The target is a lipocalin-like domain-containing protein from Chitinophaga.

Target sequence: MKILKIVFVLLMLTGVKVWAQQPTSIDARLQGTWHIRSVTATYSHMQTGALLQQKEITASDSIQLLSGSIFLRLEFAGNECTAKQAYSRQTWSCTSRDTGVLEFKQLLLGPAKAPNDPQQQQPLRWPYRFDQTGQLTSGPFTIGYMDASGKPVKVLYSCHYIKD

Starting binder, an 89-residue minibinder: DELFDLLREMGFREEDIEEVRRYIEAKRNDFYIIRVYAKSGREYLDVSFNPDGTITVNYVVDGDLELIILAKDPEELLQLLREVYRQRQ

In silico complex, binder last:
């Protein structure tokens, strides 16, 4: 009885073989859950490049108004990142491309079955860095929009995260 | 009409542009994302329709996010895309 159980366990383990490969690992400092603390934003004229304003945005509602694409919460687990945005929650497969850059891909087990499906999307590059205190910053990213007077504005922004 | 003609001039695939057109004309207010591929194979737009009626466009070239466009409606998106296209000429 006990010998038969050991044999079944060993058969299950041999069915899940451990390959002698060097898997691409992402930066170990990323592991865990992060929430957005603030966004640093530099506003300029889209046409001239002239500096208009710089500010730090801390309120969650104000961050979402800046861009719905901003990751408000990040959970890294191994080579996966679950990210919360203003209107969605998505899980990405992450690989390390260069120091301080991840490539984000939609997971292959998703609903992707057509050319416009996330499964066939090219990876999105995600730049990041850590400061001397271990805080995470992603970016910079660039936004274009029309201000209240109808003027095209460009915003260069970086997202600052604190670990839960 | 002018928005979709601009997308054609910028080199994007007709079938993807038509999907954007159909979504806009349906006047839906749920969250939805349409990817619009360039014929070149090097570029795409991720067009996100937000529940508040705004449109977010991620413009990606060779895997790099070159620009995020925030537009309150399709008319504003047209104006912003015209400026982007002009600057790249």
């Amino acid at each position: 009885m006990k010998i038969l159980k050991i044999v079944f366990v060993l058969l299950m383990l041999t069915g899940v073989k451990v390959w002698a490969q060097q898997p691409t690992s992402i930066d170990a400092r990323l592991q865990g859950t992060w929430h957005i603390r603030s966004v640093t934003a530099t506003y300029s004229h889209m046409q001239t490049g002239a500096l208009l304003q710089q500010k730090e945005i801390t309120a969650s509602d104000s961050i979402q108004l800046l861009s719905g694409s901003i990751f408000l919460r990040l959970e890294f687990a191994g080579n996966e990142c679950t990210a919360k945005q203003a209107y969605s929650r998505q899980t990405w497969s992450c690989t390390s491309r260069d120091t301080g850059v991840l490539e984000f891909k939609q997971l292959l087990l998703g609903p992707a079955k057509a050319p416009n499906d996330p499964q066939q999307q090219q990876p999105l590059r995600w730049p990041y860095r850590f400061d001397q205190t271990g805080q995470l910053t992603s970016g910079p990213f660039t936004i274009g929009y029309m201000d209240a007077s109808g003027k095209p504005v460009k915003v260069l922004y970086s997202c600052h995260y604190i670990k839960d | 009409d002018e928005l979709f003609d601009l997308l054609r001039e910028m080199g994007f695939r007709e079938e993807d542009i038509e999907e954007v057109r159909r979504y806009i004309e349906a006047k839906r207010n749920d969250f939805y994302i349409i990817r619009v591929y360039a014929k070149s194979g090097r570029e795409y737009l991720d067009v996100s329709f937000n529940p508040d009626g705004t449109i977010t466009v991620n413009y990606v070239v060779d895997g790099d996010l070159e620009l995020i466009i925030l537009a309150k409606d399709p008319e504003e998106l047209l104006q912003l895309l015209r400026e982007v296209y002009r600057q790249r000429q």

All structures and binding changes here are computed predictions, not experimental observations.

## Design 1

Y37→W + Y44→M is neither favored nor disfavored by the calculation, so the starting binder remains the current lead. W37 lies against target Q119, Q120 and Q122 and hydrogen-bonds to the Q119 backbone, where tyrosine only grazed the surface. However, binder positions 44 and 41 both let go of target Q122, so gains and losses may cancel.

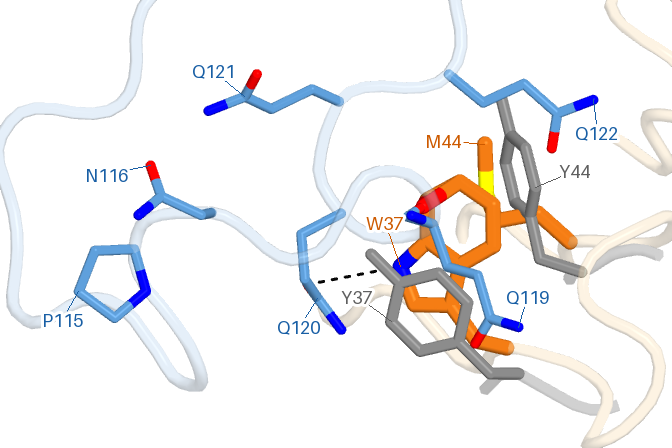
Y37→W + Y44→M near target Q119, Q120 and Q122, with old side chains gray, new ones orange and target residues blue. Only one of the repeated predictions is pictured each time, with dashes for its possible hydrogen bonds; the description keeps to bonds found in a majority of the models.

## Design 2

D16→S + E76→F is strongly disfavored. Binder position 16 has no stable contact either way, and helix position 76 rests on target M146 before and after. The contacts don't explain the drop.

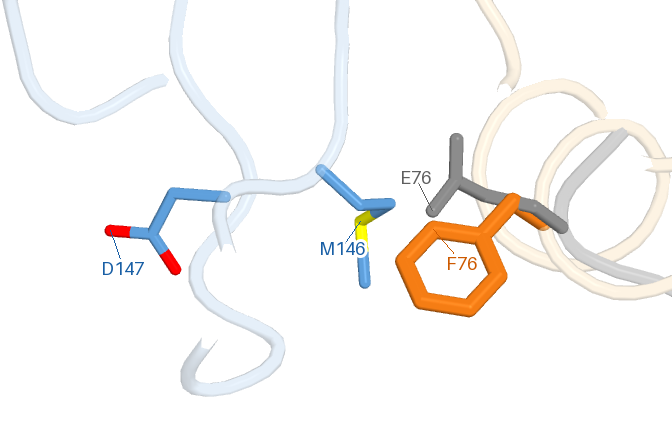
E76→F beside target M146 and D147.

## Design 3

The calculation favors F31→Y + Y37→L, which becomes the current lead. Y31 keeps the loop's contact with target Y87 and S88, while L37, on the first strand, settles against target Q119. Binder Y32 and R35 also reach target P111 and L109. Leucine may fit more snugly than tyrosine, though neither replacement is tested alone.

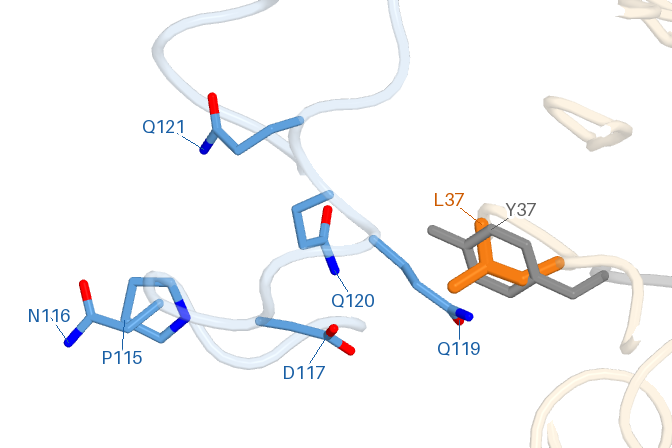
Y37→L near target Q119, Q120 and Q121.

## Design 4

R13→F + E19→R + L67→I is favored and carried forward. On the fourth strand, I67 adds target G144 to the T142 and I143 contacts leucine made. Isoleucine suits β-strands, which may help where binder and target pair their backbones. F13 gives up a hydrogen bond to target Q119 and R19 hardly touches the target, so the credit is hard to assign.

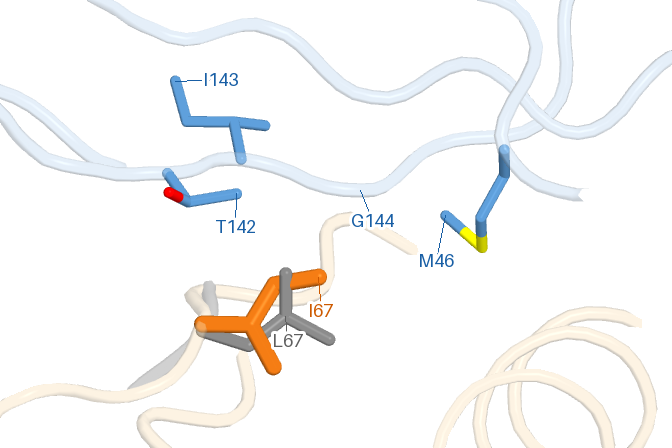
L67→I alongside target T142, I143 and G144.

## Design 5

N50→M + T56→R is disfavored by the calculation. R56 gains a hydrogen bond to the backbone of target G68, but M50 loses asparagine's contact with target Y87, and binder Y31 leaves that ring too. The new bond probably cannot make up for loosening this patch.

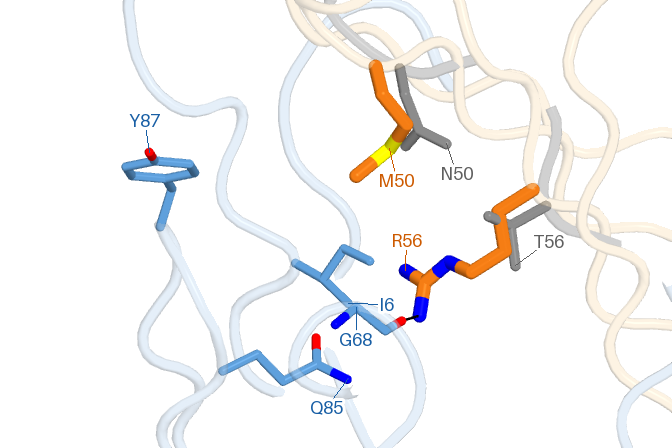
T56→R + N50→M near target G68 and Y87.

## Design 6

Y31→F + L65→W + Q79→G comes out disfavored. F31 loses target Y87 and S88, although phenylalanine reached both in the starting binder. W65 finds no lasting contact where leucine brushed target L124 and F141. G79 nearly abandons target M146, and glycine also tends to destabilize helices.

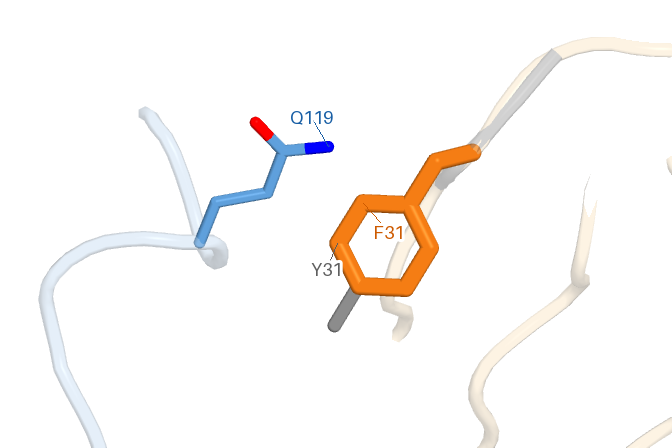
Y31→F near target Q119, with the old binder laid onto the new pose.

## Design 7

The calculation heavily disfavors L65→H + L70→S. H65 engages target L124 and F141 more closely than leucine did. S70 keeps the backbone hydrogen bond to target G144 but loses leucine's packing on S69 and I143. The binder shifts, and its D64 loses a salt bridge to target R125. Serine may be too small and polar here.

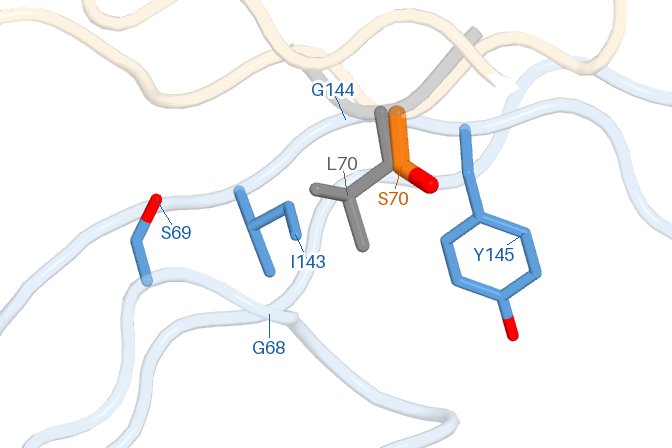
L70→S near target S69, I143 and G144.

## Design 8

D64→Q + L80→D + Q87→Y is strongly disfavored, and no reliable binding pose emerges. In the current lead, D64 pairs with target R125, L80 sits on target Y145 and M146, and Q87 hydrogen-bonds to the target M46 backbone. Removing the charge pair or putting aspartate against a hydrophobic surface could each be costly.

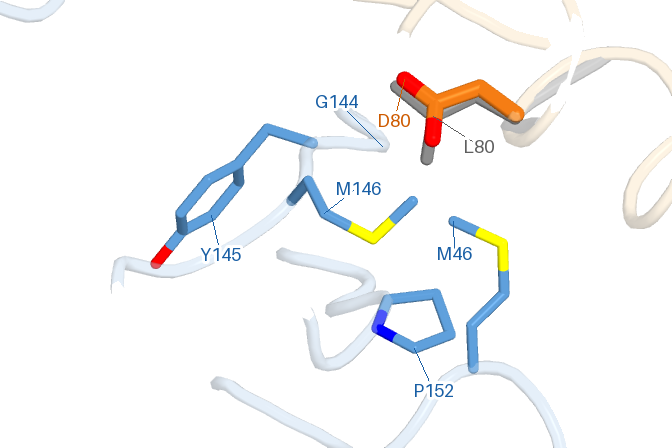
L80→D near target M46, Y145 and M146, with the variant laid onto the earlier pose.

## Design 9

With R19→K + Y32→S, the result is disfavored. Position 19 had little contact to lose, but S32 gives up tyrosine's packing on target K113. Binder D16 and L37 pick up that lysine, while R35 and Y44 release target Q120 and Q122, which may matter more.

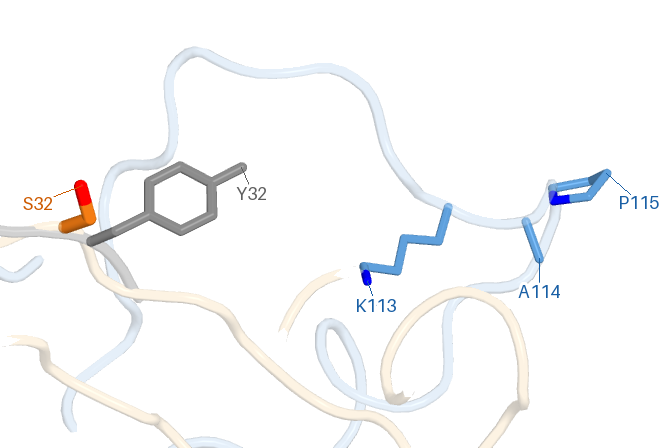
Y32→S near target K113, A114 and P115.

## Design 10

Y31→L + P51→F is disfavored by the calculation. Both loop positions previously touched target Y87. Now L31 merely skims target S88, F51 has no consistent partner, and the binder shifts, taking its N50 and D52 off Y87 as well. The aromatic ring and rigid proline probably help shape this site.

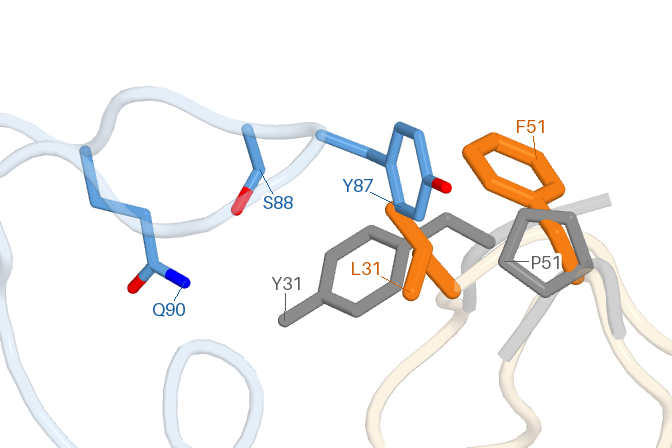
Y31→L + P51→F near target Y87 and S88.

## Design 11

Y31→F + I68→H is favored by the calculation and becomes the current lead. F31 holds target Y87 and S88 as tyrosine did. H68 preserves the packing on target S69 and I143 and the backbone bonds to T142 and G144, and adds a hydrogen bond to S69 that isoleucine's side chain cannot make. Binder Y44 also bonds to the target P123 backbone. Histidine is a plausible contributor, though it is not isolated.

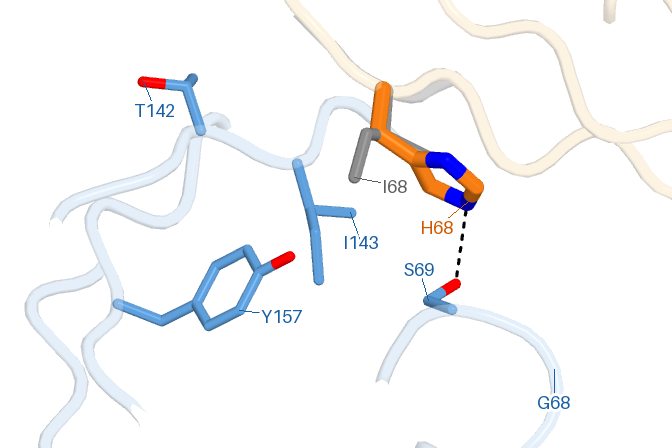
I68→H beside target S69, T142 and I143.

## Design 12

E43→G + I69→A is disfavored by a wide margin. G43 gains a backbone hydrogen bond to target Q122, and position 69 barely reaches target G144 either way. Binder Y44 loses its bond to target P123, and L65 leaves target F141. With contacts both gained and lost, the cause may be internal, since both new residues are poorer strand formers.

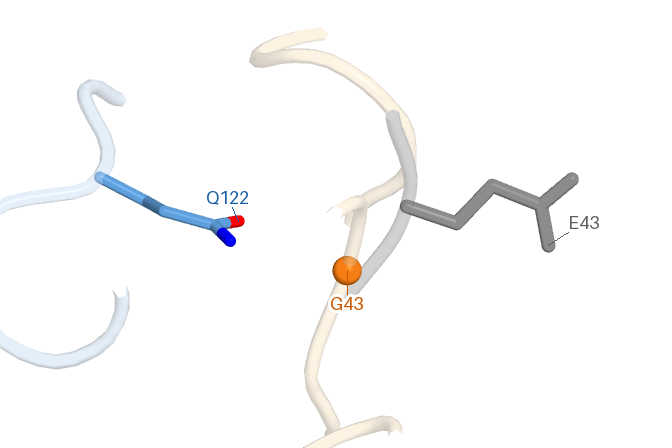
E43→G next to target Q122.

## Design 13

The calculation strongly disfavors N50→S + L70→M + E83→V. M70 gains packing on target I143, and V83 still touches target M46 and Q47. But S50 loses target Y87, the pose moves, and binder P51 leaves Y87 too. As with methionine at 50, replacing asparagine coincides with a weakened Y87 patch.

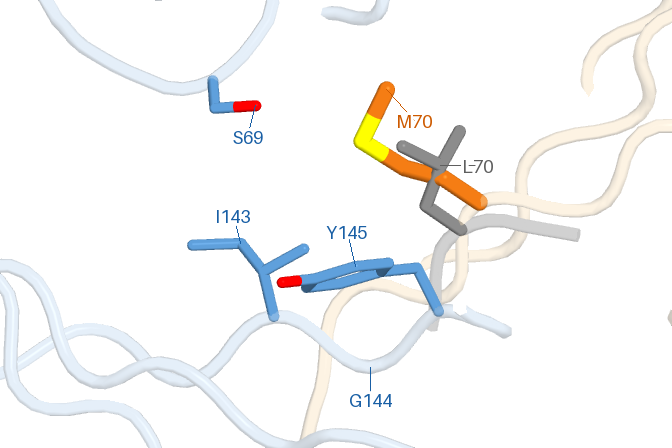
L70→M near target I143 and G144.

## Design 14

E15→S + R35→L is heavily disfavored. Position 15 stays clear of the target. R35 had packed against target Q119 and hydrogen-bonded to the backbones of Q119 and Q122; L35 keeps none of this, and the binder shifts. Losing arginine's reach and hydrogen-bond donors is the likelier cause.

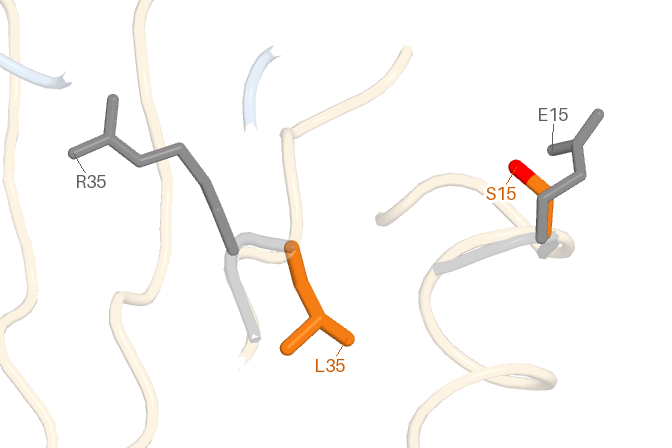
R35→L + E15→S, with the old binder laid onto the new pose and no target residue close enough to draw.

## Design 15

Y32→L + E83→K is strongly disfavored, leaving no trustworthy pose. In the current lead, Y32 has no stable target contact and E83 lies against target M46 and Q47. Reversing the charge at 83 or disturbing the first strand could be responsible, but the contacts cannot say.

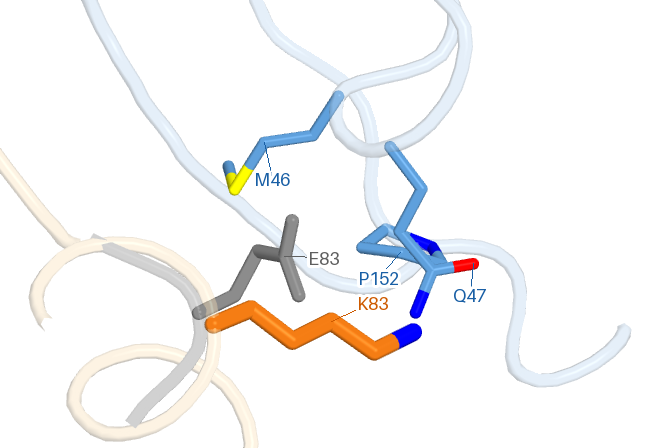
E83→K near target M46 and Q47, with the variant laid onto the earlier pose.

## Design 16

The calculation disfavors D52→R + L80→V by a large margin. V80 touches the same target residues as leucine, though valine is less suited to a helix. R52 loses aspartate's hydrogen bond and packing with target Y87, and binder N50 also slips off that ring, again pointing to this patch.

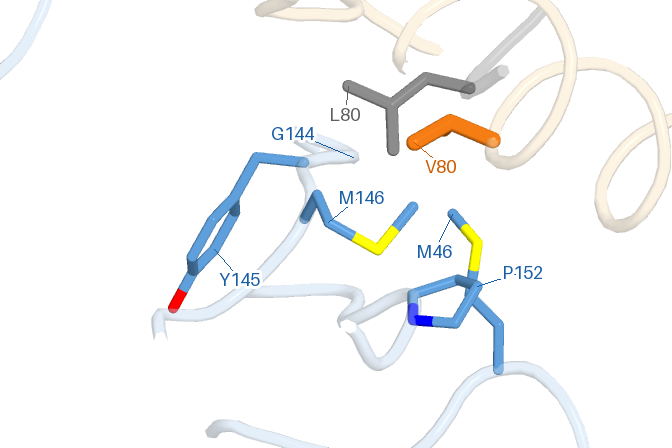
L80→V against target M46, G144, Y145 and M146.

## Design 17

Y44→R + P51→D + D62→Y is sharply disfavored, with no dependable pose to inspect. Y44 had engaged target Q122 and P123, and P51 target Y87, while D62 only brushed target R125. Trading two packing residues for charged ones may explain it.

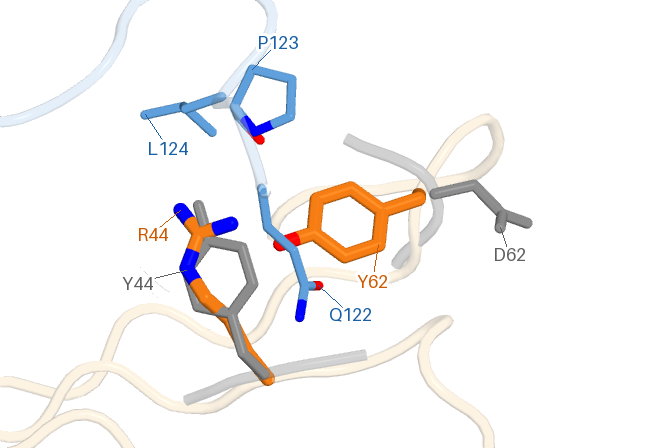
Y44→R + D62→Y near target Q122, P123 and L124, with the variant laid onto the earlier pose.

## Design 18

R19→E + H68→I is disfavored. E19 forms a salt bridge with target K113, and I68 adds packing on target Y157 but loses the hydrogen bond to S69. Binder Y44 and D52 also lose their bonds to target P123 and Y87. This fits a preference for histidine at 68, without proving it.

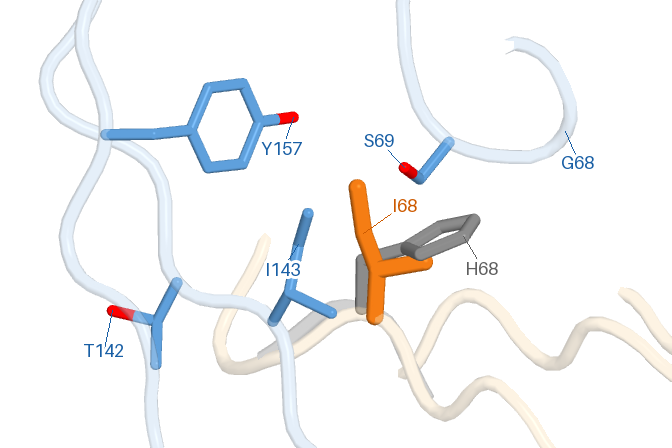
H68→I near target S69, I143 and Y157.

## What this target wants

Design 11 is the best overall, and the calculation strongly favors it over the start. Its net replacements are R13→F + E19→R + Y37→L + L67→I + I68→H.

Final sequence: DELFDLLREMGFFEEDIERVRRYIEAKRNDFYIIRVLAKSGREYLDVSFNPDGTITVNYVVDGDLEIHILAKDPEELLQLLREVYRQRQ

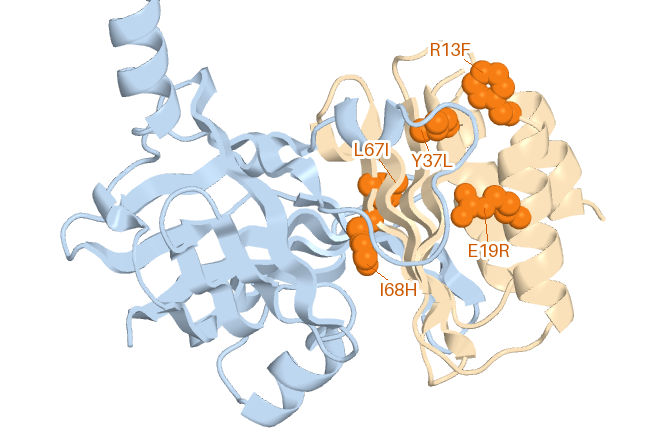
The final complex, with the target pale blue, the binder pale orange and side chains that differ from the start as orange spheres.

The predictions favor a binder strand that pairs with target T142 to G144, with isoleucine at 67, a hydrogen-bonding histidine at 68 facing target S69, and leucine at 70. Nearby, binder D64 supplies a negative charge for target R125. On the helix, hydrophobic L80 covers target Y145 and M146, with E83 beside target M46 and Q47.

Around target Y87, the predictions favor an aromatic residue at binder position 31 and the compact N50, P51, D52 turn. Along target P118 to P123, they favor leucine at 37 for packing, and arginine at 35 and tyrosine at 44 for hydrogen bonds to the backbone.

Since replacements always came in groups, these preferences are inferences. The predictions argue against disturbing the Y87 patch, putting charges at hydrophobic contacts, and introducing glycine into strands or helices. A new contact is no guarantee of better predicted binding when established ones are lost.